# Minibinder variants against an Acinetobacter TetR-like protein

The target was the tetracyclin repressor-like C-terminal domain-containing protein from Acinetobacter.

Target sequence: MKKIDLTNFEGTADRLGEQVFKQLIAPMLDEMKSQNPDSAKLFAFSILWLGLASYANQFEPEGAKKSINFTVDKFMSAFDEFNKRPS

Starting minibinder: ESFGMRIVKRLAKKGKSDETLFKIAEELADKIKNPIMKEGVEEVIKSLKDLVKTSKNKEAVIALIILLIGIAVSQLKNNEGFSEEELEKIVDSQ

The two are predicted to dock like this:
């Protein structure tokens, strides 16, 4: 793919998020890792922080806490399950 | 289609330079009052400025700057009381 075309991204929210991450963020993280791993970690954290802030602003504070905590708990359960597997 | 996404698509078609896009993003970030959103936008700007210097895929970096502008205008419009006209004026001023 020679060129990234933002005008062709689909309009459903979940598909747009997947397209942005797969086509832009992940390749940039891979490039940063090869050049400067500490910068790649910082960039990944900055994206995470901005995603959390943007998501939280859509709720009352207690609703934001509940939704984010639920998502993190679900993620950490999956993460723990993956890491139980022997190499 | 959200206002932020309309801005993203407009900027993607115009072909502005990375320098112009960073100026727009910085002006928008300066106007953000929410401190956690401001910090997030400013840190991403800083990372993208470093990346554009070394990246082999400058078009991807430019796309990320444009998306960040969309996030910043959405914050200002939806949460901080800016009108679409005010935000379009900032985006078009550079």
């Amino acid at each position: 793919m020679k060129k990234i075309d933002l005008t062709n991204f689909e309009g459903t929210a979940d598909r747009l998020g997947e397209q942005v991450f797969k086509q832009l963020i992940a390749p940039m993280l891979d490039e940063m890792k090869s050049q400067n791993p500490d910068s790649a970690k910082l960039f990944a954290f900055s994206i995470l922080w901005l995603g959390l802030a943007s998501y939280a602003n859509q709720f009352e504070p207690e609703g934001a806490k509940k939704s984010i905590n639920f998502t993190v708990d679900k993620f950490m359960s999956a993460f723990d399950e993956f890491n139980k597997r022997p190499s | 289609e959200s206002f932020g996404m309309r801005i993203v698509k407009r900027l993607a078609k115009k072909g502005k330079s990375d320098e112009t896009l960073f100026k727009i993003a910085e002006e928008l970030a300066d106007k953000i009052k929410n401190p956690i959103m401001k910090e997030g936008v400013e840190e991403v700007i800083k990372s993208l400025k470093d990346l554009v210097k070394t990246s082999k895929n400058k078009e991807a970096v430019i796309a990320l700057i444009i998306l960040l502008i969309g996030i910043a205008v959405s914050q200002l419009k939806n949460n901080e009381g800016f009108s679409e006209e005010e935000l379009e004026k900032i985006v078009d001023s550079q």

All structures and changes in binding described here were computed, and none was checked by experiment.

## Phenylalanine in place of Leu51

With phenylalanine in place of the binder's Leu51, the modelled interaction got much stronger. In helix 3, the leucine had rested on the target's Met28 and Met32. The ring kept both and also reached Glu31, although binder Ala60 lost touch with Met28. A broad aromatic face probably suited these flexible, nonpolar methionines. The variant became the running best.

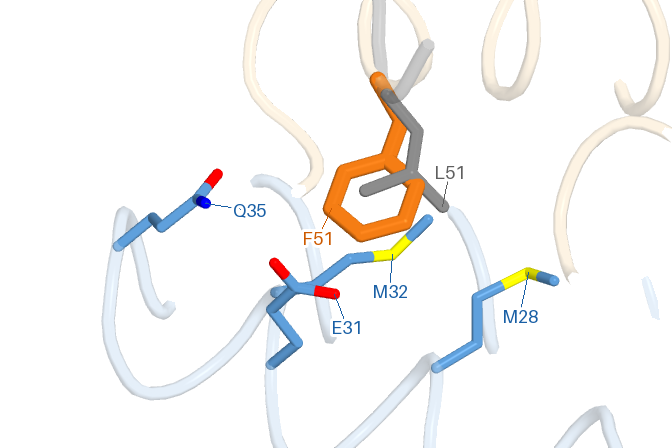
Phenylalanine (orange) in place of Leu51 (gray), with target Met28, Glu31, Met32 and Gln35 in blue. Only one of the repeated predictions is pictured each time, with dashes for its possible hydrogen bonds; the text goes by what most predictions agree on, which may be fewer bonds.

## Methionine in place of Glu43

Methionine in place of Glu43, also in the binder's helix 3, was predicted to stabilize the complex. The glutamate had only grazed the target's Ser46, whereas methionine lay against Phe45, Ser46 and Trp49. A pliable, uncharged chain was probably a better neighbor for the aromatic rings than a carboxylate. The swap was carried forward.

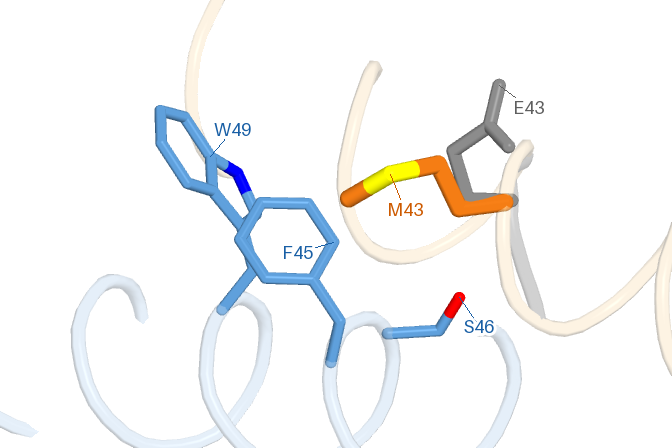
Methionine in place of Glu43, with target Phe45, Ser46 and Trp49.

## Lysine in place of Asn79

Lysine in place of Asn79 in the binder's helix 4 left the prediction about level. The asparagine had hardly reached the target's Asn57; the longer lysine leaned on it and hydrogen-bonded to its backbone. Binder Glu59 also met target Lys3. Such polar contacts may only have replaced interactions with water, and the running best stood.

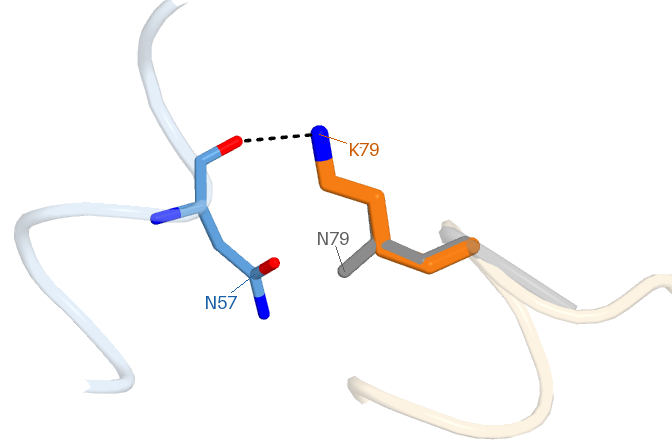
Lysine in place of Asn79, with target Asn57.

## Leucine in place of Asn57

The variant with leucine in place of the binder's own Asn57 was about as likely to bind as the running best, by the model. This loop residue exchanged a contact with target Met1 for contacts with Pro27 and Glu31, apparently an even trade. It was not kept.

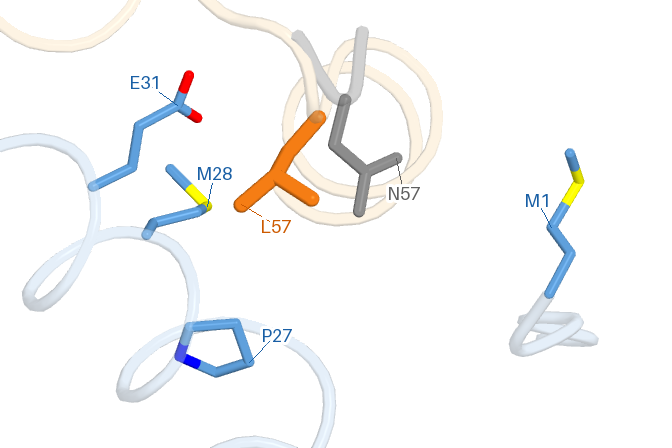
Leucine in place of binder Asn57, with target Met1, Pro27, Met28 and Glu31.

## Phenylalanine in place of Val61

Phenylalanine in place of the binder's Val61 was expected to give a weaker binder. In helix 4, valine had just brushed the target's Met28, and the ring packed against it. That added contact did not explain the loss, though the bulk may have strained a region already occupied by binder Phe51. Valine stayed.

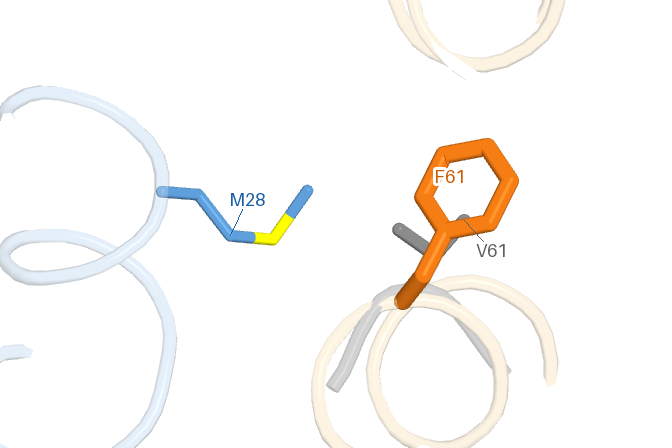
Phenylalanine in place of Val61, with target Met28.

## Tyrosine in place of Gln75

Putting tyrosine in place of Gln75 in the binder's helix 4 made little difference to the modelled interaction. A hydrogen bond to target Asn57 gave way to packing on the same residue. Elsewhere, binder Val44 gained target Leu50 and binder Met37 lost target Ser54. These changes seemed to balance, and glutamine was retained.

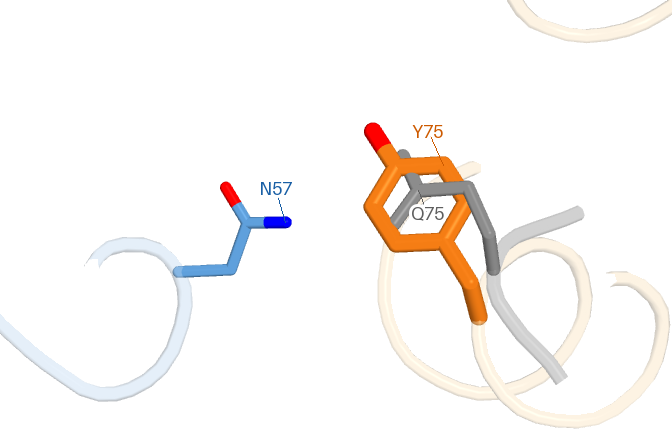
Tyrosine in place of Gln75, with target Asn57.

## Lysine in place of Phe51 and tyrosine in place of Gln75

A binder with lysine in place of Phe51 and tyrosine in place of Gln75 came out far behind in the prediction. Lysine kept the ring's contacts with target Met28, Glu31 and Met32, adding a salt bridge to Glu31 and a hydrogen bond to Gln35. Tyrosine again traded the hydrogen bond to target Asn57 for packing. Binder Leu64 shifted from target Phe43 to Leu24, and binder Met37 lost target Ser54.

Because the tyrosine had been neutral alone, lysine was the likely cause. Its polar bonds probably could not repay the cost of removing the ring and setting a charge beside the methionines. Both swaps were dropped.

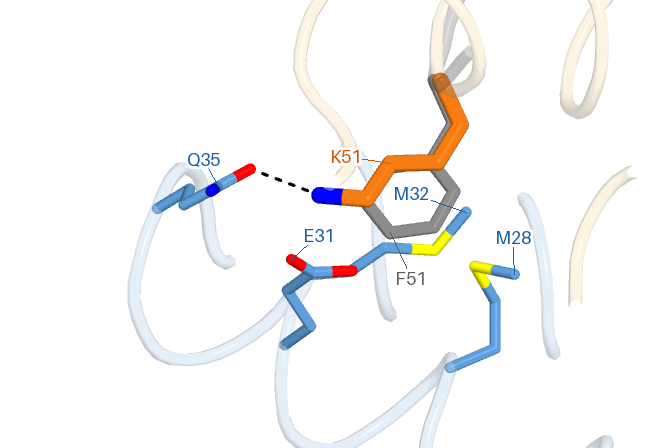
Lysine in place of Phe51, with target Met28, Glu31, Met32 and Gln35.

## Valine in place of Ile66

Valine in place of the binder's Ile66 was predicted neither to stabilize nor to destabilize the complex. Both side chains touched target Leu6 from helix 4, suggesting that isoleucine's extra carbon contributed little. The running best was unchanged.

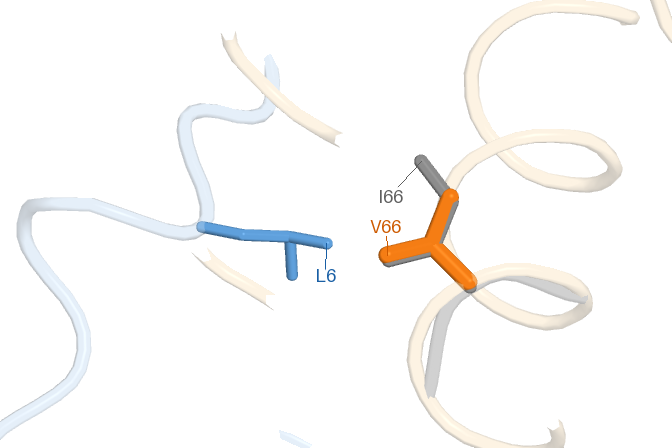
Valine in place of Ile66, with target Leu6.

## Leucine in place of Lys13

With leucine in place of Lys13 in helix 1, the binder came out roughly even in the prediction. Either residue lay against Thr7 in a target loop, so that contact apparently did not depend on the charge. Lysine remained.

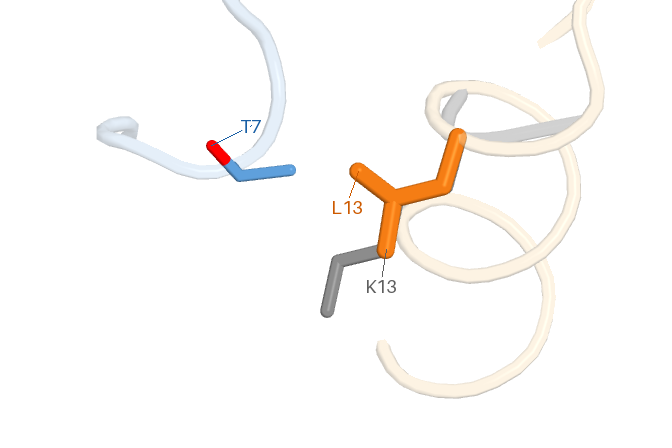
Leucine in place of Lys13, with target Thr7.

## Arginine in place of Glu39

Arginine in place of Glu39 in the binder's helix 3 was expected to bind about equally well. Both packed against target Trp49. Arginine can interact favorably with an aromatic face, but reversing the charge brought no evident benefit here, and the swap was set aside.

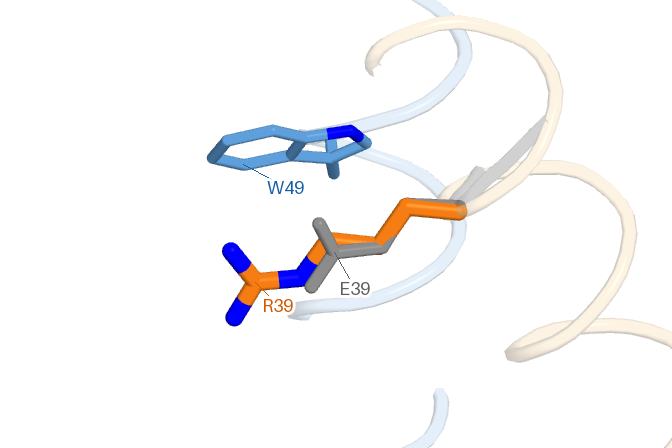
Arginine in place of Glu39, with target Trp49.

## Leucine in place of Val8

The modelled interaction held steady with leucine in place of the binder's Val8. From helix 1, the larger side chain touched target Leu6 as valine had, and found no new partner. Valine seemed sufficient and was kept.

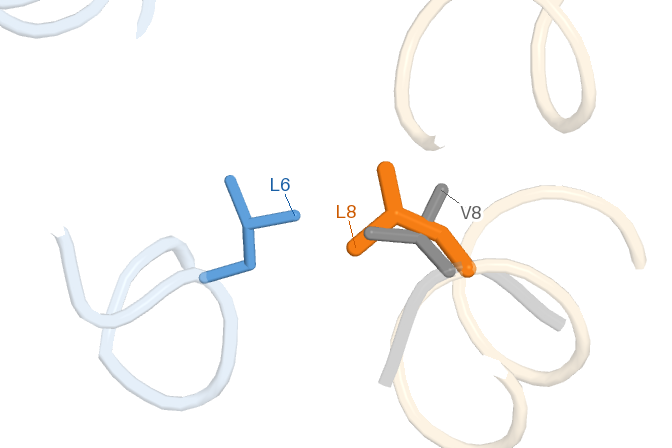
Leucine in place of Val8, with target Leu6.

## Phenylalanine in place of Leu67

Phenylalanine in place of Leu67 in helix 4 made the binder no more or less likely to bind, by the model. The ring preserved leucine's contacts with target Leu6 and Val20 and extended to Phe9 and Leu24. Binder Glu59 also gained target Lys3, and binder Leu64 gained target Ile25. The contacts did not explain the flat result, and the swap was not adopted.

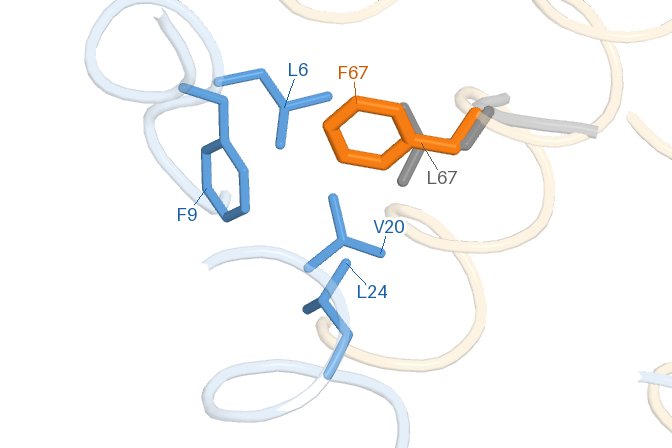
Phenylalanine in place of Leu67, with target Leu6, Phe9, Val20 and Leu24.

## Phenylalanine in place of Met5

The prediction scarcely moved for phenylalanine in place of the binder's Met5. In helix 1, methionine had skimmed the target's Phe9, while the ring settled against it. This aromatic pairing may have been too peripheral to matter, and methionine stayed.

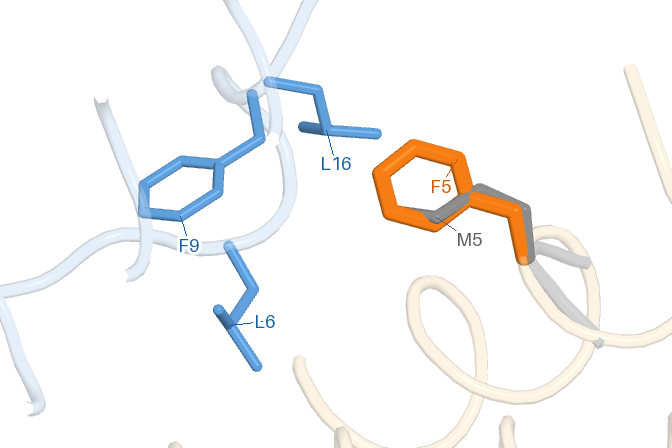
Phenylalanine in place of Met5, with target Leu6, Phe9 and Leu16.

## Leucine in place of Ile36 and lysine in place of Asn79

Together, leucine in place of Ile36 and lysine in place of Asn79 were expected to make a stronger binder. In helix 3, leucine retained isoleucine's packing and backbone hydrogen bond with target Trp49 but lost Ala53. Lysine again lay against target Asn57 and bonded to its backbone, where asparagine had barely reached.

Lysine alone had been neutral and leucine was never tried alone, so the gain could have come from leucine or from the pairing. Leucine's greater ease in forming a helix may have helped, but the contacts did not settle the matter. Both swaps entered the running best.

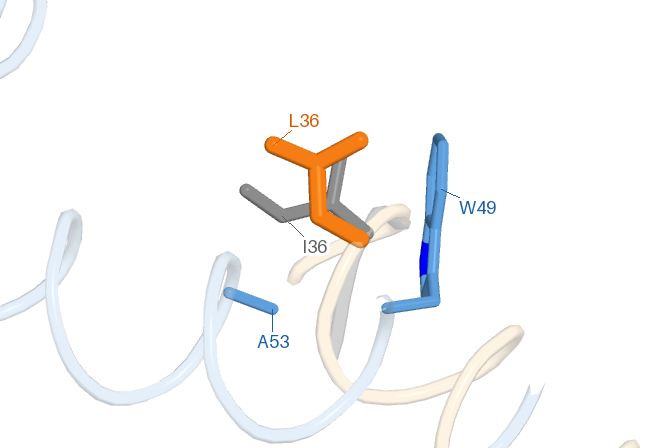
Leucine in place of Ile36, with target Trp49 and Ala53.

## Leucine in place of Asn57, with Leu36 and Lys79 present

On the updated binder, leucine in place of Asn57 left the modelled interaction about as strong as before. Here the asparagine only grazed target Glu31, while leucine spread across Met1, Pro27, Met28 and Glu31. Binder Leu64 also gained target Leu24. Packing from this loop appeared to count for little, and the swap was not kept.

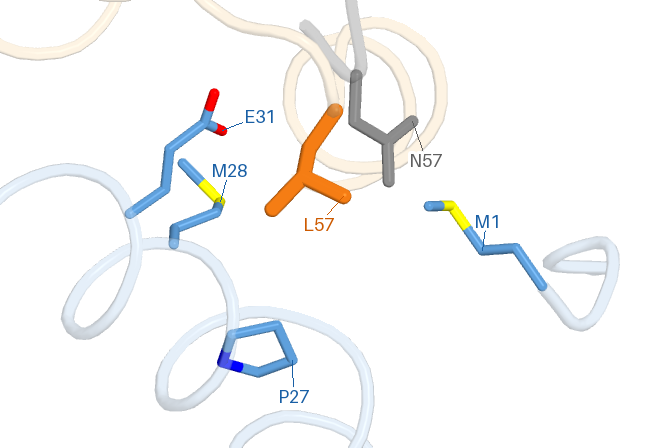
Leucine in place of binder Asn57, with target Met1, Pro27, Met28 and Glu31.

## Tyrosine in place of Phe51 and arginine in place of Lys56

The variant with tyrosine in place of Phe51 and arginine in place of Lys56 came out level in the prediction. Tyrosine kept the packing on target Met28, Glu31 and Met32 and added a hydrogen bond to Glu31. In the binder's loop, arginine preserved the backbone hydrogen bond to Glu31 and also packed against it, but binder Ser55 lost its bond to that residue. The ring probably maintained the fit while Glu31 merely changed partners. Neither swap was tested alone or carried forward.

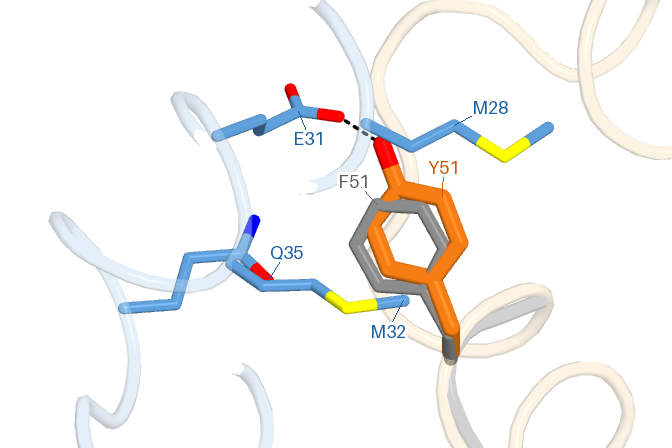
Tyrosine in place of Phe51, with target Met28, Glu31, Met32 and Gln35.

## Leucine in place of Ala63

Leucine in place of Ala63 in helix 4 made the binder more likely to bind, by the model. Alanine had touched target Leu24; leucine spanned Leu6 and Leu24, and neighboring binder Leu64 gained target Ile25. The longer side chain probably filled a hydrophobic space that alanine had left open. The swap was kept.

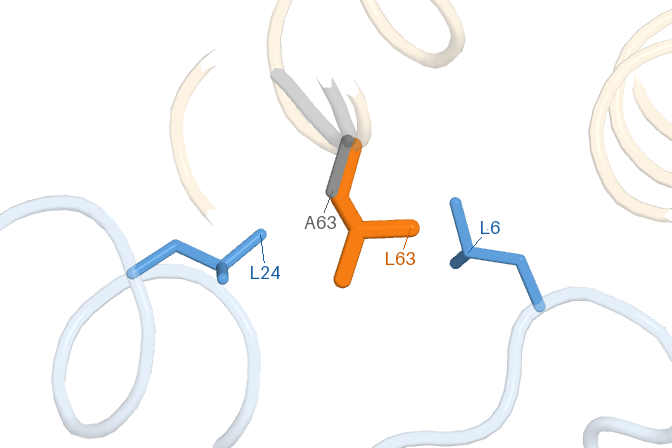
Leucine in place of Ala63, with target Leu6 and Leu24.

## The resulting design

The best design overall carried Leu36, Met43, Phe51, Leu63 and Lys79. It was expected to be a much stronger binder than the starting design, and its interface was predicted with confidence.

Final sequence: ESFGMRIVKRLAKKGKSDETLFKIAEELADKIKNPLMKEGVEMVIKSLKDFVKTSKNKEAVILLIILLIGIAVSQLKNKEGFSEEELEKIVDSQ

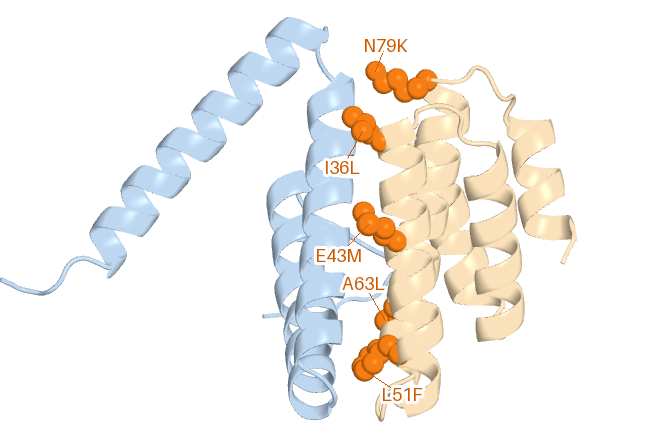
The final complex, with the target pale blue, the binder pale orange and the changed side chains as orange spheres.

## What the target wants from a binder

The predictions favored nonpolar side chains at three main binder positions: an aromatic ring at 51 over target Met28 and Met32, methionine at 43 against target Phe45 and Trp49, and leucine at 63 between target Leu6 and Leu24. Leucine at 36, beside target Trp49, was favored in combination with lysine at 79. Binder Met37, Leu48, Leu64 and Leu67 supplied further packing, while Thr54, Ser55, Lys56, Asn34 and Gln75 formed hydrogen bonds with target Gln35, Glu31 or Asn57.

The predictions argued against lysine at binder position 51, even with a salt bridge, and against a bulky ring at 61. The swaps tried at 5, 8, 13, 39, 57, 66, 67 and 75 changed little on their own. Added contacts were therefore an unreliable guide, and the clearest predicted gains came from better coverage of particular hydrophobic patches on the target.